Fitting a Nanobody to an Archaeal Peptidyl-Prolyl Isomerase

A site that mixes nonpolar and charged side chains poses two problems at once: a binder must cover the oily surface closely, and it must compensate any polar groups from which it strips water. The site on archaeal peptidyl-prolyl cis-trans isomerase C was of this kind, with aromatic rings, leucine and methionine lying among acidic and basic residues. Every structure and binding outcome described here came from computation, and none from experiment.

Target sequence: MGKNKYGKQYKAKGQNLKGSDRKGSPIKGGKMKASHILVEKFTKAQEIYENIKAGDNFEQLAHQHSICPSKKRGGNLGEFGKGDMVAEFWNATTKLKIGEISLPVKSTYGYHIIKRTG

Starting nanobody: QVQLVESGGGLVQPGGSLRLSCAASGRTFSSYAMNWVRQPPGKGLEWVSGINGDGSETTYADSVEGRFTIIRDNDKKMVYLQMTSLKTEDTAVYYCAKGPSSTLMGFLGYEGQGTQVTVSS

Structure prediction before any mutation:
Amino acid sequence: MGKNKYGKQYKAKGQNLKGSDRKGSPIKGGKMKASHILVEKFTKAQEIYENIKAGDNFEQLAHQHSICPSKKRGGNLGEFGKGDMVAEFWNATTKLKIGEISLPVKSTYGYHIIKRTG
Amino acid sequence: QVQLVESGGGLVQPGGSLRLSCAASGRTFSSYAMNWVRQPPGKGLEWVSGINGDGSETTYADSVEGRFTIIRDNDKKMVYLQMTSLKTEDTAVYYCAKGPSSTLMGFLGYEGQGTQVTVSS
């Protein structure tokens, strides 16, 4: 057990309780709801993530910085199923609880900050 | 599942015109807004235009508004991009992409090979 280069800490081995450890909220009817902020560069995505964690409004940041037309709706993508989105986006969203925001997610469009809303 | 095949690209001079086509397959085509996106040389994807499921609402990137027209034919499962007054900065591979619903939302799912548009003297 050790750390990776970005300060992640390893867990102690052999003392964990058996348990269900799902990362994301359940997917109802094969569909989720999300908003996102799409930017070209990773460093911009990191700044936006940190600003959201510091309390800045997600929808206002989407309006100001996103290069997706959803910026006009605060980043709202509405409801979507698997196959409606690129795999990277879908997979990252499945790992979020409702209300949770992702770290920057790379796709062919750039870098996404995703907020799962349903 | 919807599969998308783009065609109609080519080489044109500045000021020229082209019409791109996107043939869709599968059921429920009219349940999805459709979009054109493009990838200029050495750059990421950028959104160009979108049209809602029944074709009643269209929207355009500022850089193409007034020059490009998006059209859909739900009976033939086709989307078109009529391009006029082409500029060298319109050079890109063009893709069609479906949205997640019939309303104009984002554009994150494309599967085709795209069609190359080159605007050059």

Residues were numbered sequentially along each chain, not by an antibody scheme. In the starting model, the nanobody engaged the site mainly through its third complementarity-determining region (CDR3). There, L108 lay against a cluster formed by target H36, M85, F89, Y109 and H112, while M105 touched target N76 and L77. In the binder's framework, L45 rested on target T108 and Y109, and W47 on target P69. All mutations were made in the binder, and each trial was built on and compared with the current lead, initially the starting design.

1. P100L and L104V altered two CDR3 residues: the proline had rested on target F80 and D84, and the leucine had made a backbone hydrogen bond to target R73. Predicted stability was essentially unchanged, and the current lead was retained. The variant could not be placed reliably, so contacts did not explain the tolerance.

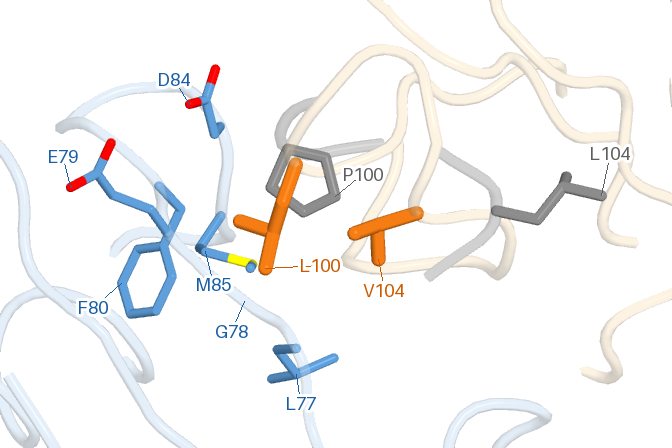
P100L and L104V are overlaid on the earlier pose near target L77, F80 and D84, with old side chains gray, new ones orange and target residues blue. In every panel, a dashed line is a polar contact in that particular model; only those that persist from model to model count as bonds in the text.

2. P100K and L104D put charges at the same positions, which had contacted target F80, D84 and R73. The pair was predicted to destabilize the complex and was discarded. No dependable pose emerged, although desolvating charges near target L77 and F80 may have been costly.

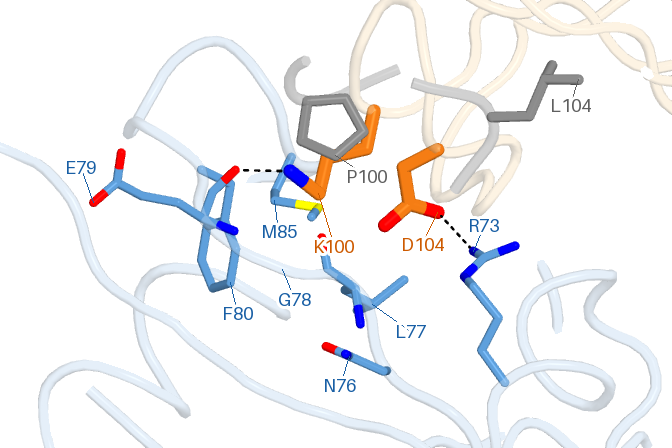
P100K and L104D are shown with target R73, L77 and F80.

3. K98E reversed the charge at the base of CDR3, where lysine had formed a salt bridge with target D84, and P100E replaced the ring lying on target F80 and D84. Destabilization was predicted. The geometry was uncertain, but two carboxylates near an aspartate would be expected to repel it.

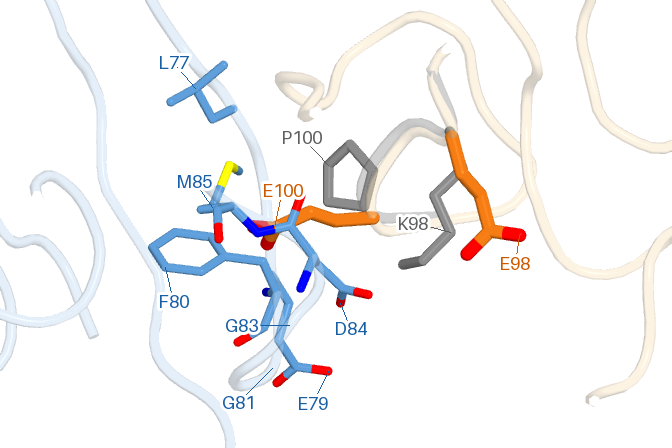
K98E and P100E are overlaid on the earlier pose beside target F80 and D84.

4. K98N and P100M substituted neutral side chains for the same partners of target D84 and F80. The complex was predicted to be less stable, and its arrangement remained unresolved. Since no acid had been added, loss of the positive charge or of proline's rigidity offered a possible reason.

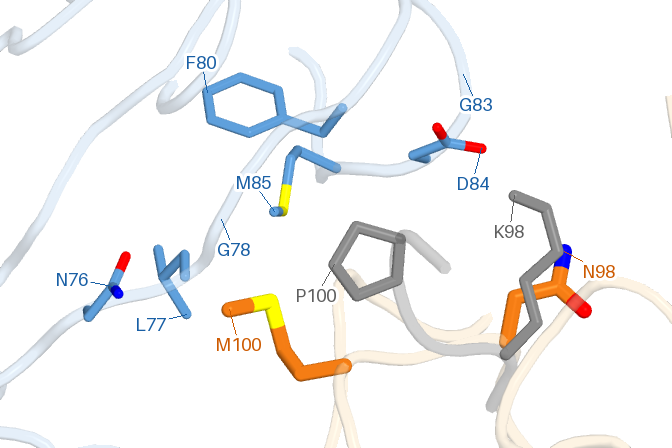
K98N and P100M are superimposed on the earlier pose near target F80, D84 and M85.

5. P100L, at the contact with target F80 and D84, was paired with L104R, at the backbone bond to target R73. This combination was predicted to destabilize the complex and gave no trustworthy pose. It differed from trial 1 only at position 104, where arginine thus fared worse than valine, perhaps because a long, charged chain suited the surface near target L77 poorly.

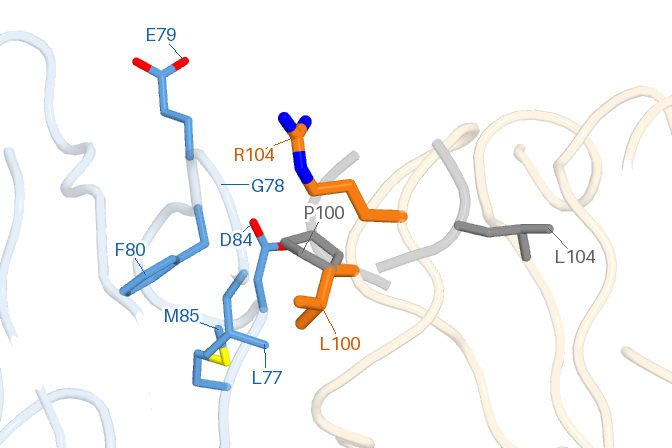
P100L and L104R appear with target L77, F80 and D84.

6. Y32I changed a CDR1 residue with no persistent target contact, while K98T removed the lysine paired with target D84. Predicted stability fell. Loss of the positive charge was a plausible cause, but without a reliable structure an effect of Y32I could not be excluded.

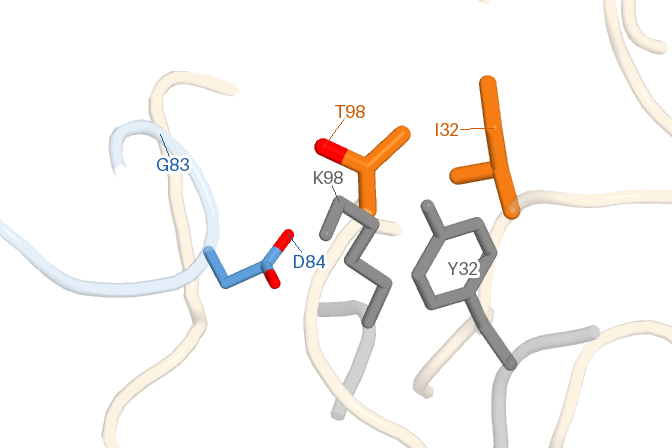
K98T and Y32I are shown with target G83 and D84.

7. Y32F removed the hydroxyl from that unengaged tyrosine, and P100E replaced the proline against target F80 and D84. Together they were predicted to destabilize the complex. The binding mode was unclear, though glutamate might have been repelled by target D84 even with binder K98 present.

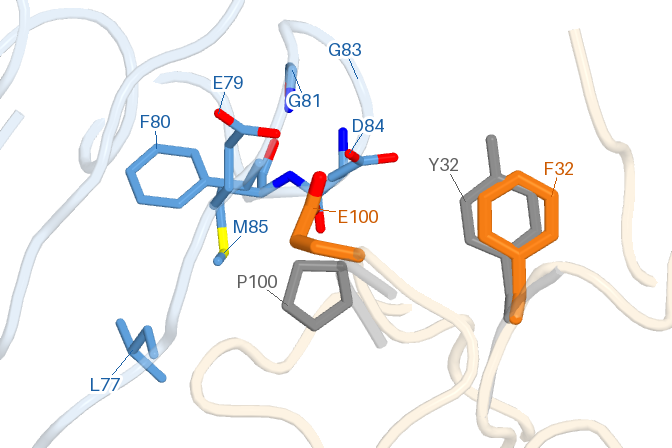
P100E and Y32F are laid onto the earlier pose near target F80 and D84.

8. Y32V shortened the same CDR1 residue, and K98R exchanged the salt-bridge partner of target D84 for another base. The prediction showed little difference in stability, leaving the starting design as the current lead. Neither new residue held a steady target contact, which suggested that positive charge in this region might matter more than the particular salt bridge.

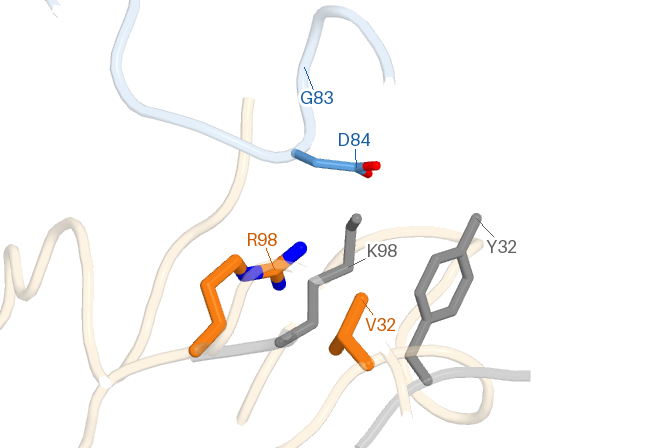
K98R and Y32V appear with target G83 and D84.

9. T103S changed a CDR3 residue without a regular target partner, while F107P replaced one that had touched target Y109 and made a backbone hydrogen bond to it. The mutations were predicted to stabilize the complex greatly, and the variant became the current lead. In a shifted pose, binder P107 met target L77 and took over the cluster of H36, M85, F89, Y109 and H112 previously covered by binder L108. Backbone-to-backbone hydrogen bonds joined binder P107 to target V86 and binder G109 to target D84, and binder S103 bonded to the backbone of target L77. Binder M105 left target L77 and gained target P69. Proline's compact ring plausibly suited this surface of a prolyl isomerase while stiffening the loop, but the two mutations were not tested separately.

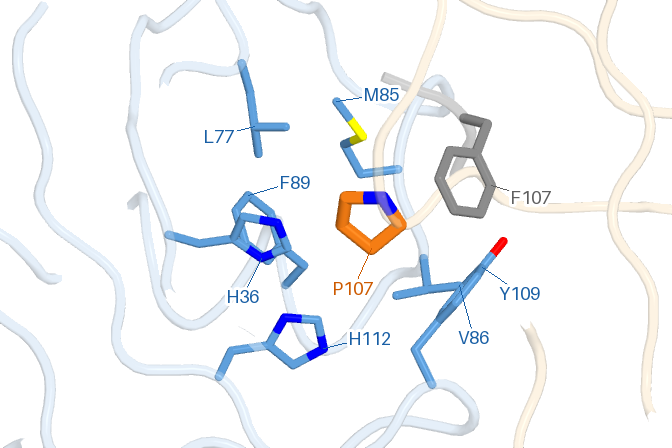
F107P is shown among target H36, M85, F89, Y109 and H112, with the old binder laid onto the new pose.

10. With S103 and P107 carried forward, K98D and P100D replaced the salt bridge to target D84 and the packing against target F80 and D84. Severe destabilization was predicted. No credible pose was obtained, but repulsion from target D84 was again a reasonable inference.

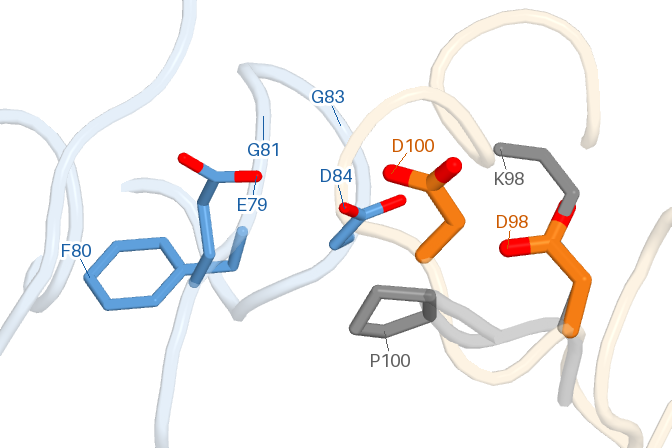
K98D and P100D are overlaid on the earlier pose near target E79, F80 and D84.

11. P100R replaced the proline on target F80 and D84, and S102K replaced a serine hydrogen-bonded to the backbone of target E79. The complex was predicted to be far less stable, and the binder's placement was uncertain. Nearby acids did not guarantee a benefit from added bases, possibly because these long chains disturbed the loop and sacrificed the serine's bond.

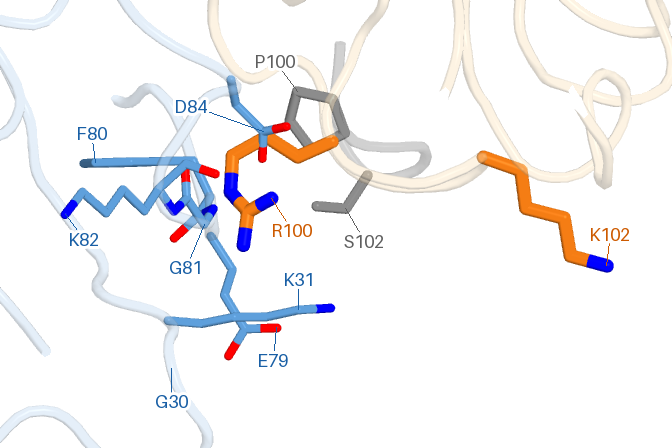
P100R and S102K are superimposed on the earlier pose by target E79, F80 and D84.

12. K98N and P100N put amides in place of the lysine bridging to target D84 and the proline touching target F80 and D84. They were predicted to destabilize the complex strongly. New contacts could not be assigned, though the combined loss of charge and a rigid nonpolar ring could account for the result.

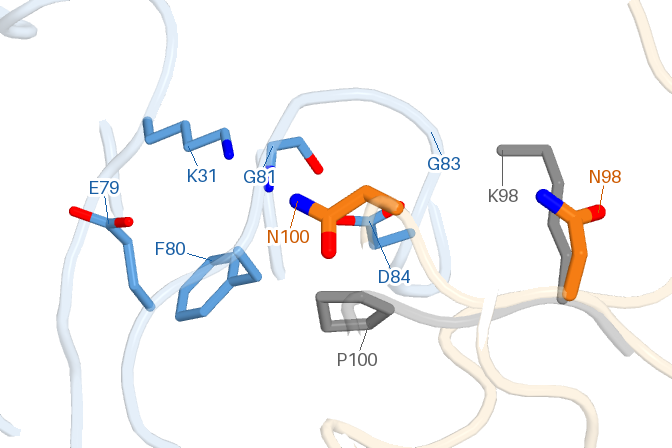
K98N and P100N are laid onto the earlier pose beside target F80 and D84.

13. S56T in CDR2 and S101G in CDR3 altered serines that had no lasting contact with the target. Predicted stability declined. Neither replacement engaged the target, so contacts offered no explanation, although glycine may have loosened the loop.

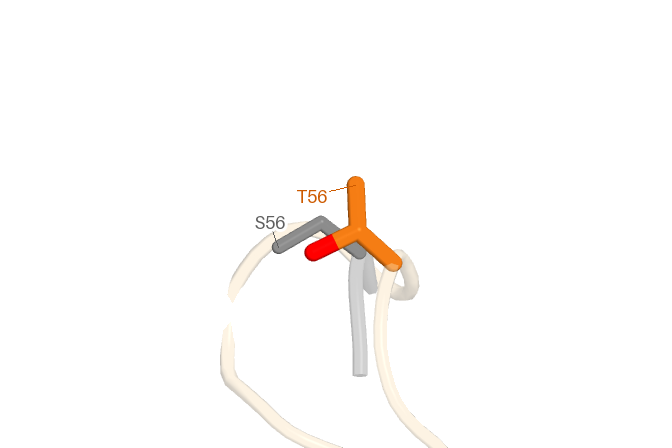
S56T is shown with no target residue near enough to be drawn.

14. L104F enlarged a residue that lacked steady contact in the current lead, while L108G removed a side chain touching target M85, at a position with a backbone hydrogen bond to target Y109. A large destabilization was predicted. Binder F104 reached target R73 and L77, and G108 kept the backbone bond. Binder P100 gained target M85 and binder P107 gained target C68, but P107 lost target L77, M85 and its bond to V86. Either mutation could have unseated this proline, at a cost that apparently outweighed the added packing.

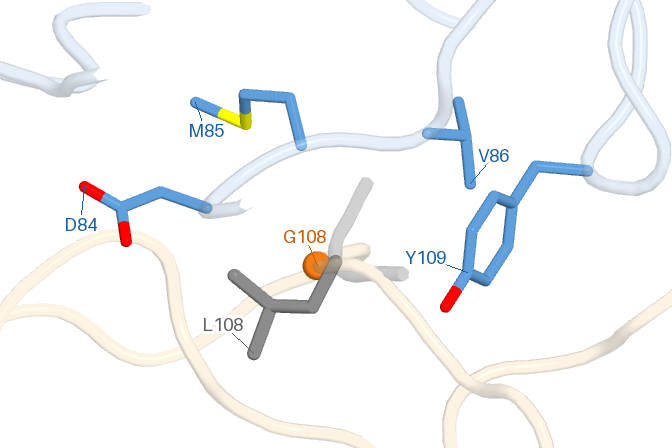
L108G is shown with target D84, M85, V86 and Y109.

15. P100K and S102N changed the proline against target F80 and D84 and the serine bonded to the backbone of target E79. Predicted stability dropped sharply, and no well-defined pose resulted. As in trial 11, this stretch of the loop may have depended on compact residues for its shape.

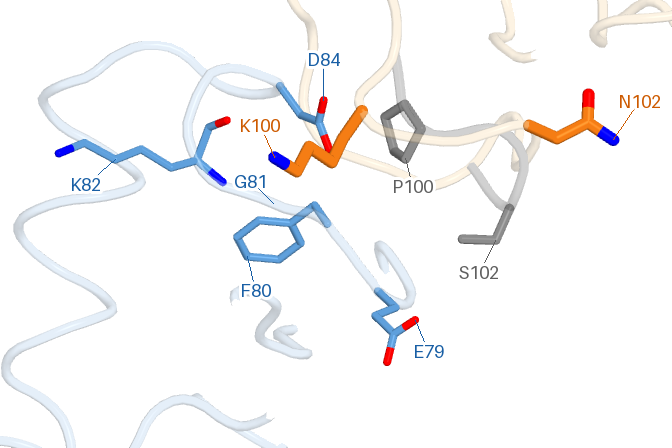
P100K and S102N are overlaid on the earlier pose near target E79, F80 and D84.

16. A33S in CDR1 and L104T in CDR3 introduced hydroxyl groups at two positions then without consistent target contacts. The pair was predicted to stabilize the complex and was adopted into the current lead. Binder T104 made a backbone hydrogen bond to target R73 and nestled against target L77, whereas S33 stayed unengaged and binder L108 lost its contact with target M85. The short, branched threonine may have fitted more closely than leucine, though an indirect contribution from A33S remained possible.

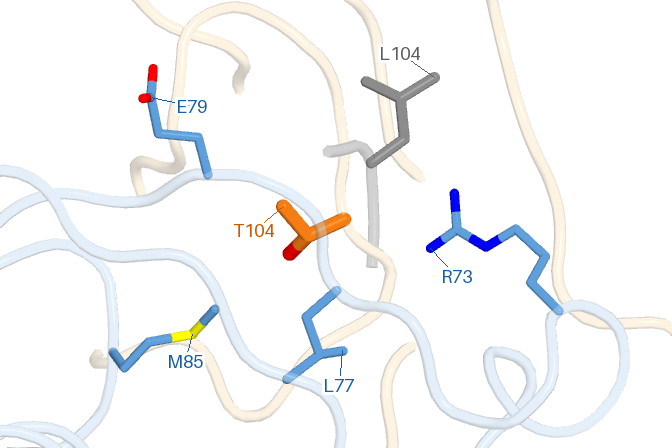
L104T appears with target R73, L77, E79 and M85.

17. T104R replaced the threonine engaging target R73 and L77, and L108G changed the residue with a backbone bond to target Y109. These mutations were predicted to destabilize the complex severely and were not kept. The pose was indeterminate, but both substitutions had appeared in earlier unfavorable pairs, consistent with crowding at position 104, excess flexibility at 108, or both.

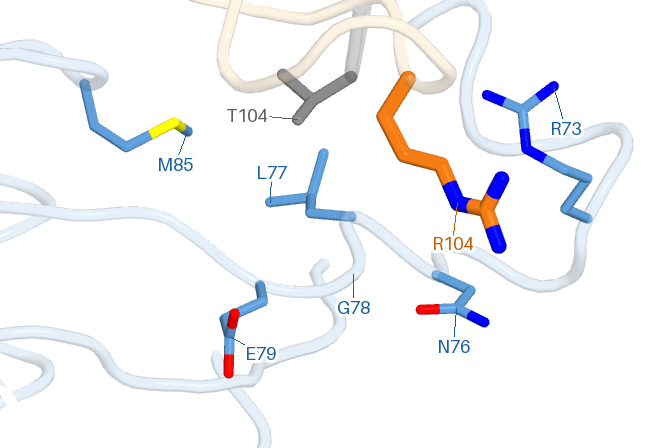
T104R is shown with target R73, N76 and L77.

The best design overall was that of trial 16, which carried A33S, T103S, L104T and F107P. Its interface was modelled with confidence, and its complex was predicted to be far more stable than the starting one.

Final nanobody: QVQLVESGGGLVQPGGSLRLSCAASGRTFSSYSMNWVRQPPGKGLEWVSGINGDGSETTYADSVEGRFTIIRDNDKKMVYLQMTSLKTEDTAVYYCAKGPSSSTMGPLGYEGQGTQVTVSS

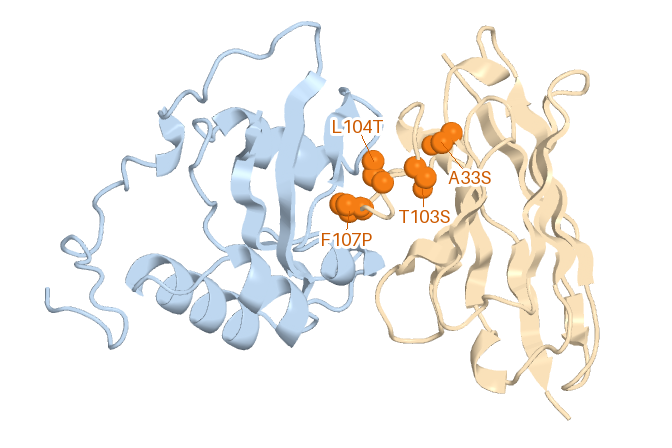
The whole final complex is shown with the target pale blue, the binder pale orange and side chains differing from the start as orange spheres.

The predictions favored a binder with proline at position 107, seated against target H36, L77, M85, F89, Y109 and H112, and accompanied by serine at 103. Backbone hydrogen bonds from binder positions 107, 108 and 109 secured this segment to target V86, Y109 and D84, respectively. The preferred loop also had a small, branched, neutral residue at 104 beside target L77, a base at 98 near target D84, and proline at 100 against target F80, although leucine there was tolerated in one pairing. Positions that were never varied completed the interface: binder L45 met target T108 and Y109, binder W47 and M105 covered target P69, and binder D62 formed a salt bridge with target K72.

The predictions disfavored losing the positive charge at binder position 98, placing charged or polar residues at 100, putting charged or aromatic side chains at 104, replacing S102, and introducing glycine at 101 or 108. Because mutations came in pairs, these preferences were better supported for the combinations than for any single residue.